# Fitting a minibinder to a charged and greasy surface

How does a small protein cover a surface that is positively charged in one place, negatively charged in another and greasy nearby? Its charges need to meet their opposites, while its nonpolar side chains need to fit closely enough to exclude water. That is the problem posed by this site on a DNA-binding protein from Pseudomonas.

The target sequence: MSSTQANFVTHPSKNGRDAHNLSSLMERLTTLISRDLARMDNDADIQSLASLTDDQLLLEVISKSATLRSAMDERQLKKELRRAKAKQEFYEDLKEFGGTVKAKDAAVLLNATRQTVNNHIKNGKLIGIKDGTDYLIPAFQFLETGKVNHLEEILGLMSKCAPITQCSFFMASMVDEGKPYEARISVLRRGPTQQELDYIKRDAKLLLSHTAS

The starting binder, 94 residues long: SKPIENLKQKAERLIELYNIIQSSGGKEADEAQEQYNDLSDEVSDILEDELEDDDEEKEERAKADLKALKLAVKVQILLGGDEFIGLIRLQFNI

This is the structural model for those sequences.
């Protein structure tokens, strides 16, 4: 019954060796963080930390800990924290548009194999953001009937853009005269007029036109 | 609104500085790069502070522009200015 109670422990690990290693790592992290927090002698700083979201709290504690321990240049540290925060906030922005799915789930949505999904990402036919050995795939690319229409064509016009830039392009509103401002992906999902589609394609084509590749 | 207008002006200045960086060399490009970096940090700081008041008082266009600027600044932080400038030019028609 010990393996069955692993579901009851929906938790970090079902393996005793992994649980021991995790416990040791957690103790080490707790000690480091507790030491750094104890060095804070300003109740206002602690209250400020307590009001943050969990993700912001983690980032801020790491920043203060690094400042207390290392000779790292304050400007370089601020840059690294800003990068970590920007990455986290990017995924929060995606939640407004359905978040991300794994390649397995995208394959189901497309009635295809995981290998086909990976090939589409590599060929620029689908946005996939590399996360370790897997892809995080923006869900806004899918309708109940498959892939959003015109997606592959528009991605082809942005083939030199990074996945995060492609996402930002689709999540940003069209600037169109006299119309409600809608995200480009929302326009594509509802069925664009030919004029709307032409405008989106023009913008996609122009996105990196100011640069040398 | 006044905060959005200020951010748009700062974005236009970032585009000017980017163009100087790309079209010049030596001291002029180095000075423009320093100004670009400082202004970019300032914009990021303003956007971090501006989240609380957006929904109730701003026009639809200003809300769209602010959202697009927030998205684009994350691109700049993660990838750099080339892709950021492209996004901003499209959004503000510059």

The binder's second helix offers acidic side chains to the target's Arg75, Lys78 and Arg82. Its third helix brings lysines to the target's Asp93 and Glu96, alongside nonpolar contacts, and its fourth reaches the target's Thr165, Phe169 and His210.

All structures here are modeled, so every effect on binding is a prediction, not a measurement. Each variant mutates the running best, initially the starting binder. Residues are the binder's unless assigned to the target.

## 1. Positions 45 and 61

With glutamate in place of Asp45 and asparagine in place of Arg61, predicted binding is essentially unchanged. Position 45 gives up its salt bridges to the target's Lys78 and Arg82, while Asn61 adds hydrogen bonds to the target backbone at Lys179 and Tyr181. These effects may cancel, and neither mutation is kept.

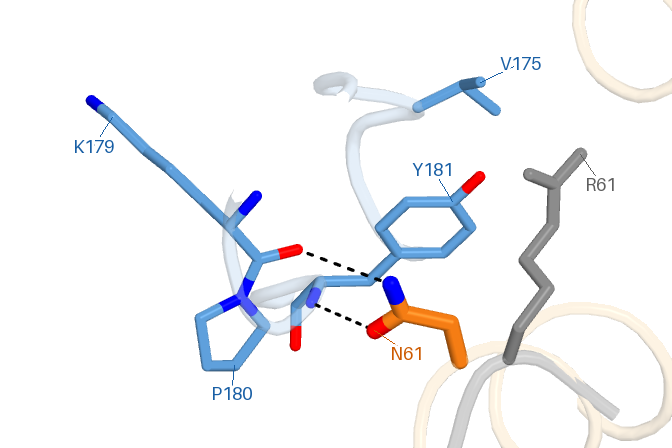
Asparagine (orange) in place of Arg61 (gray), with the target's Lys179, Pro180 and Tyr181 in blue. These views use one predicted model apiece and draw its polar contacts as dashes; the description keeps to bonds found in a majority of the models.

## 2. Positions 61 and 83

Valine in place of Arg61 and glycine in place of Glu83 make a poorer predicted binder. Glu83 hydrogen-bonds to the target's Thr165 and Ala162 backbone, and glycine, lacking a side chain, loses those bonds. That is a plausible cost, although position 61 also shifts from the target's Tyr181 to Pro180.

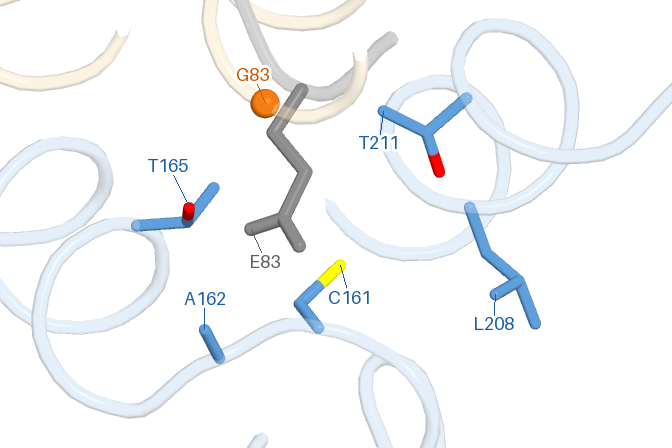
Glycine in place of Glu83, near the target's Cys161, Ala162 and Thr165.

## 3. Positions 48 and 74

A variant with alanine in place of Glu48 and arginine in place of Lys74 comes out behind in the prediction. Arg74 keeps the salt bridge to the target's Asp93 and adds another to its Glu89, but Ala48 cannot pair with the target's Arg82. Ile77 also loses its backbone hydrogen bond to the target's Arg83. Either mutation could be responsible.

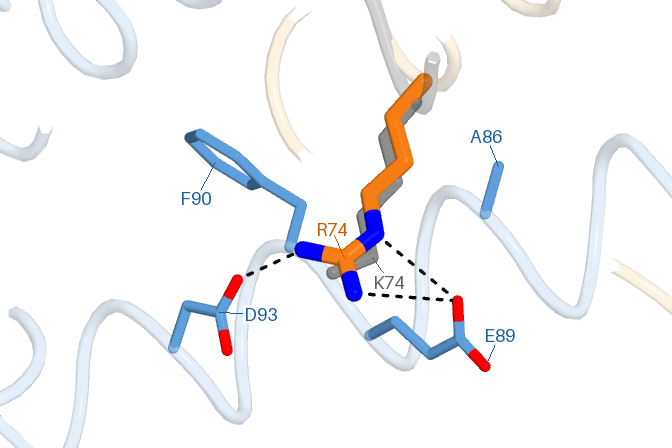
Arginine in place of Lys74, beside the target's Ala86, Glu89 and Asp93.

## 4. Positions 60 and 61

Glutamine in place of Glu60 and histidine in place of Arg61 leave predicted binding about level. Both new side chains rest against the target's Tyr181, and histidine hydrogen-bonds to it. The extra contact seems to buy little, and the starting binder remains the running best.

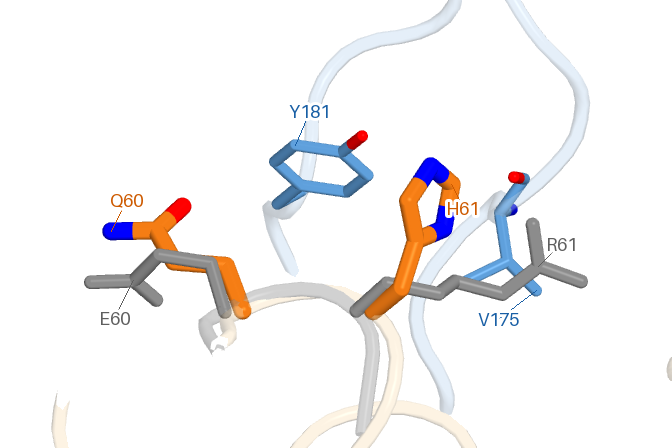
Histidine in place of Arg61 and glutamine in place of Glu60, with the target's Val175 and Tyr181.

## 5. Positions 72 and 75

Asparagine in place of Ala72, with leucine in place of Val75, brings a large predicted loss. Leu75 presses against the target's Ile164 and Ser168, which valine only grazes, but Asn72 finds no lasting partner. Elsewhere, Tyr18 loses the target's His210 and Leu71 loses the target's Asp93. Added bulk may be nudging the binder out of position.

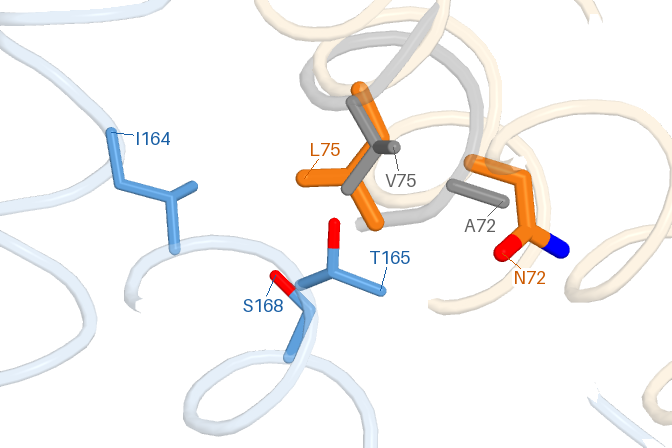
Leucine in place of Val75 and asparagine in place of Ala72, near the target's Ile164, Thr165 and Ser168.

## 6. Positions 61 and 71

Lysine in place of Arg61 and phenylalanine in place of Leu71 make little difference to predicted binding. Lysine still meets the target's Tyr181, and phenylalanine inherits leucine's contacts with the target's Asp93, Met171 and Ala172. A larger nonpolar group apparently fits here, but neither mutation is carried forward.

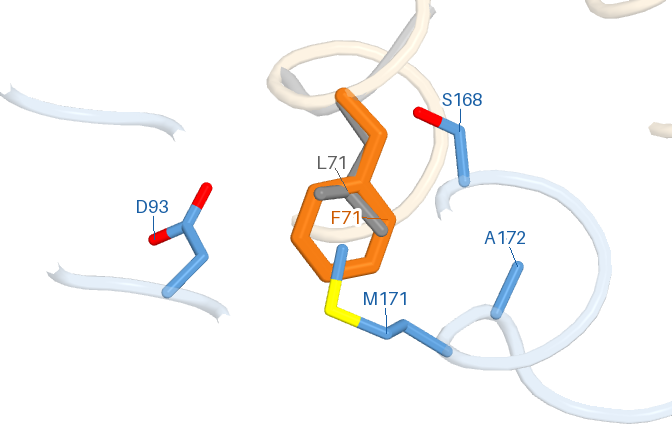
Phenylalanine in place of Leu71, with the target's Asp93, Met171 and Ala172.

## 7. Positions 3 and 57

Together, histidine in place of Pro3 and aspartate in place of Glu57 are predicted to stabilize the complex. Position 3 lies in the first helix and position 57 in a loop, and neither holds a lasting contact with the target before or after. The contacts do not explain the gain. This variant becomes the running best.

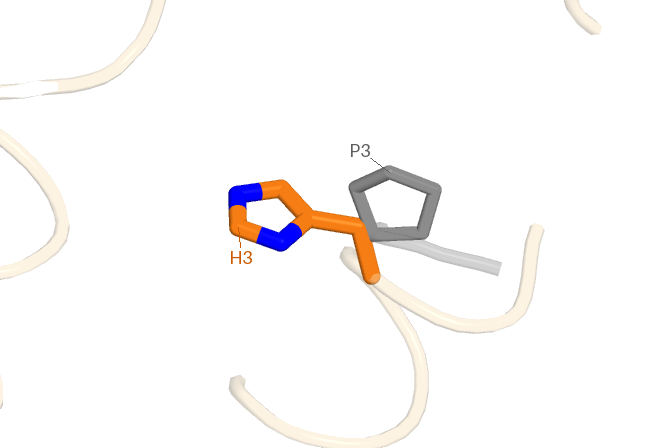
Histidine in place of Pro3, with no target residue near enough to draw.

## 8. Positions 77 and 87

With methionine in place of Ile77 and alanine in place of Leu87, predicted binding is sharply reduced. Leu87, on the fourth helix, nestles against the target's Thr165, Phe169 and Leu207, whereas alanine scarcely reaches the last of these. Met77 also drops isoleucine's contact with the target's Arg83. Uncovering the greasy patch is probably part of the cost.

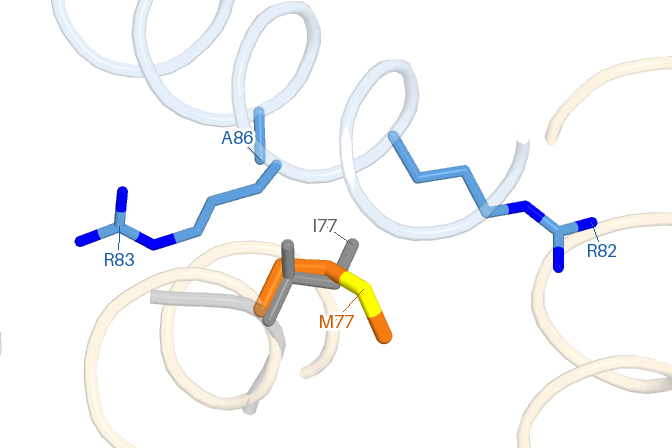
Methionine in place of Ile77, beside the target's Arg82, Arg83 and Ala86.

## 9. Positions 78 and 85

Aspartate in place of Leu78 and asparagine in place of Ile85 give a far poorer predicted binder. Asp78 forms a salt bridge with the target's Arg83 but lets go of its Ala86 and Lys87, while Asn85 loses the target's His210. Polar groups are costly to strip of water, which may be why the new charge pair fails to compensate.

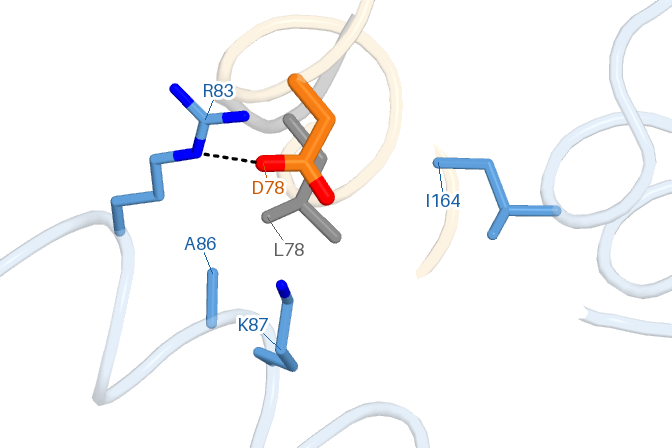
Aspartate in place of Leu78, with the target's Arg83, Ala86, Lys87 and Ile164.

## 10. Positions 61 and 91

Lysine in place of Arg61, with arginine in place of Gln91, yields a predicted gain. Where glutamine only skims a target loop, Arg91 hydrogen-bonds to that loop's Ser173, including its backbone, and lies against its Val175, despite the like charge of the target's Arg184 nearby. Lys61 keeps the target's Tyr181 and adds its Glu177.

Lys61 also appears in the neutral sixth variant, so Arg91 seems the likelier contributor, though it is never tested alone. Both mutations join the running best.

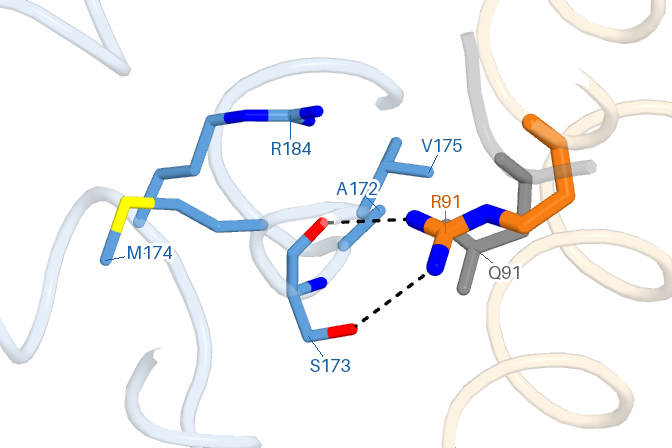
Arginine in place of Gln91, near the target's Ser173, Val175 and Arg184.

## 11. Positions 77 and 83

Proline in place of Ile77 and lysine in place of Glu83 are predicted to destabilize the complex severely. The binder cannot be placed reliably, so its new contacts are unknown. Proline may distort the third helix where Ile77 meets the target's Arg83, and lysine cannot accept side-chain hydrogen bonds as glutamate can from the target's Ala162 and Thr165.

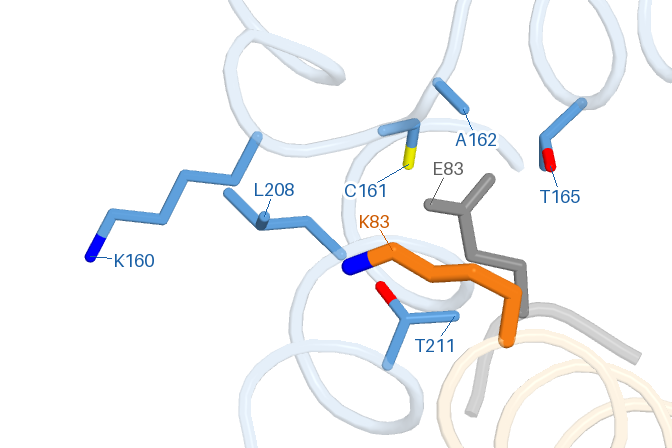
Lysine in place of Glu83, with the target's Lys160, Ala162 and Thr165.

## 12. Positions 37 and 52

Glutamate in place of Asn37 and aspartate in place of Glu52 roughly tie with the running best in the prediction. Position 37 trades a glancing contact with the target's Arg75 for another with its Lys79, and loop position 52 stays unengaged. Both seem peripheral, and neither mutation is retained.

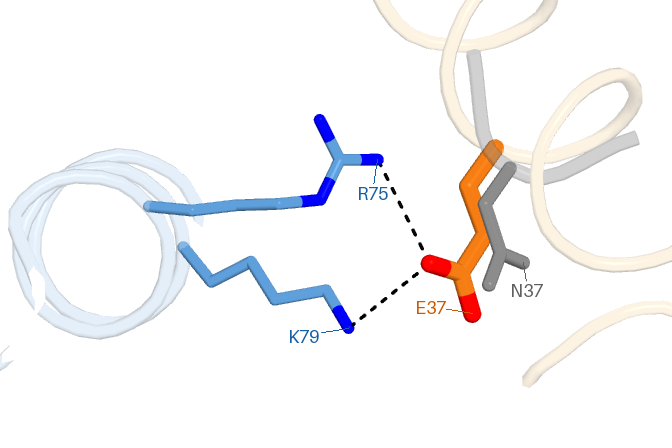
Glutamate in place of Asn37, near the target's Arg75 and Lys79.

## 13. Positions 82 and 83

The variant carrying asparagine in place of Asp82 and aspartate in place of Glu83 comes out far behind in the prediction. Asp83 preserves the hydrogen bonds to the target's Ala162 and Thr165 but fits less closely against its Cys161 and Ala162. The target's His210 loses its hydrogen bond with the backbone at position 82, along with its contacts to Tyr18 and Ile85. Even these conservative swaps may shift the fourth helix.

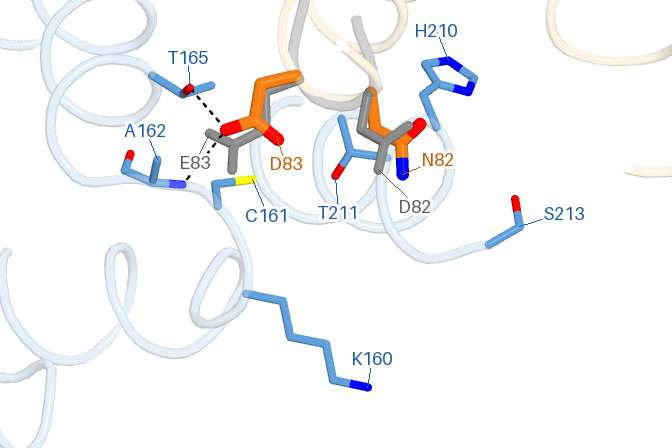
Aspartate in place of Glu83 and asparagine in place of Asp82, with the target's Ala162, Thr165 and His210.

## 14. Positions 71 and 85

Valine in place of both Leu71 and Ile85 produces a steep predicted loss. Val71 touches the target's Ser168 instead of its Asp93, Met171 and Ala172, and neither Val85 nor Tyr18 holds the target's His210. Both mutated positions remain nonpolar, which suggests that reach and shape matter too.

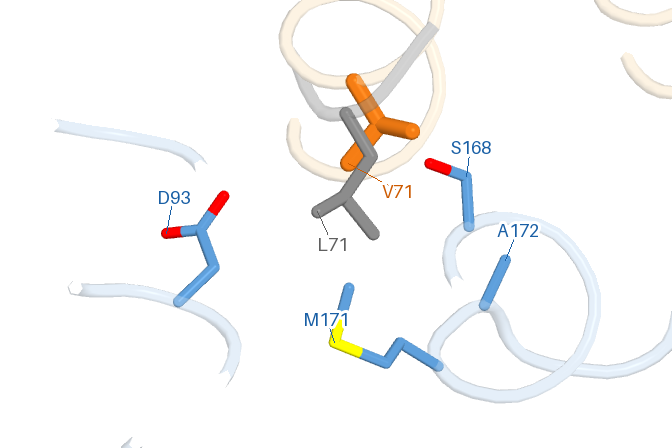
Valine in place of Leu71, with the target's Asp93, Ser168, Met171 and Ala172.

## 15. Positions 67 and 74

With arginine in place of both Lys67 and Lys74, predicted binding is reduced. The salt bridges to the target's Glu96, Glu89 and Asp93 survive, and Arg74 also reaches its Phe90. However, Tyr18, Leu71 and Leu87 lose the target's His210, Asp93 and Thr165, respectively. The bulkier charged groups may disturb the wider fit.

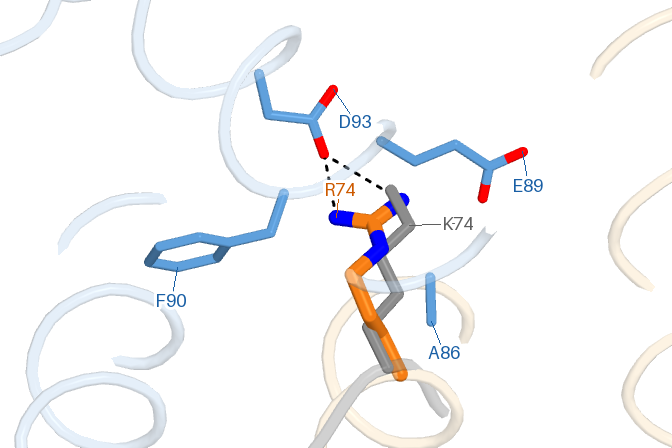
Arginine in place of Lys74, beside the target's Glu89, Phe90 and Asp93.

## What this target wants

The overall best is the tenth variant, a far better predicted binder than the start, with a confidently modeled interface. It carries histidine in place of Pro3, aspartate in place of Glu57, lysine in place of Arg61 and arginine in place of Gln91.

Its sequence: SKHIENLKQKAERLIELYNIIQSSGGKEADEAQEQYNDLSDEVSDILEDELEDDDEDKEEKAKADLKALKLAVKVQILLGGDEFIGLIRLRFNI

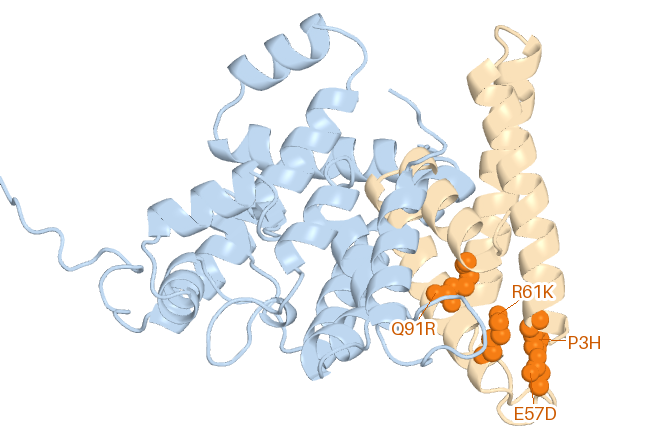
The final complex, with the target pale blue, the binder pale orange and side chains that differ from the start as orange spheres.

Because the mutations come in pairs, lessons about single positions are inferences. The predictions favor substantial nonpolar side chains on the third and fourth helices: Leu71 against the target's Met171, Ile77 and Leu78 around its Ala86, Ile85 at its His210 and Leu87 at its Leu207. Phenylalanine appears tolerable at position 71.

Around that core, they favor acids on the second helix facing the target's basic patch, and lysines at 67 and 74 facing its acidic one. They also favor Asp82 beside a glutamate at 83 that reaches the target's Ala162 and Thr165, and arginine at 91 reaching its Ser173. Position 61 accepts several polar side chains.

The changes to avoid, by these predictions, are shrinking the core side chains or making them polar, enlarging 72 and 75 together, putting proline at 77, and shortening Glu83 or reversing its charge. The fit around the target's His210 is worth protecting as well: every variant that parts Tyr18 from it is a poorer predicted binder.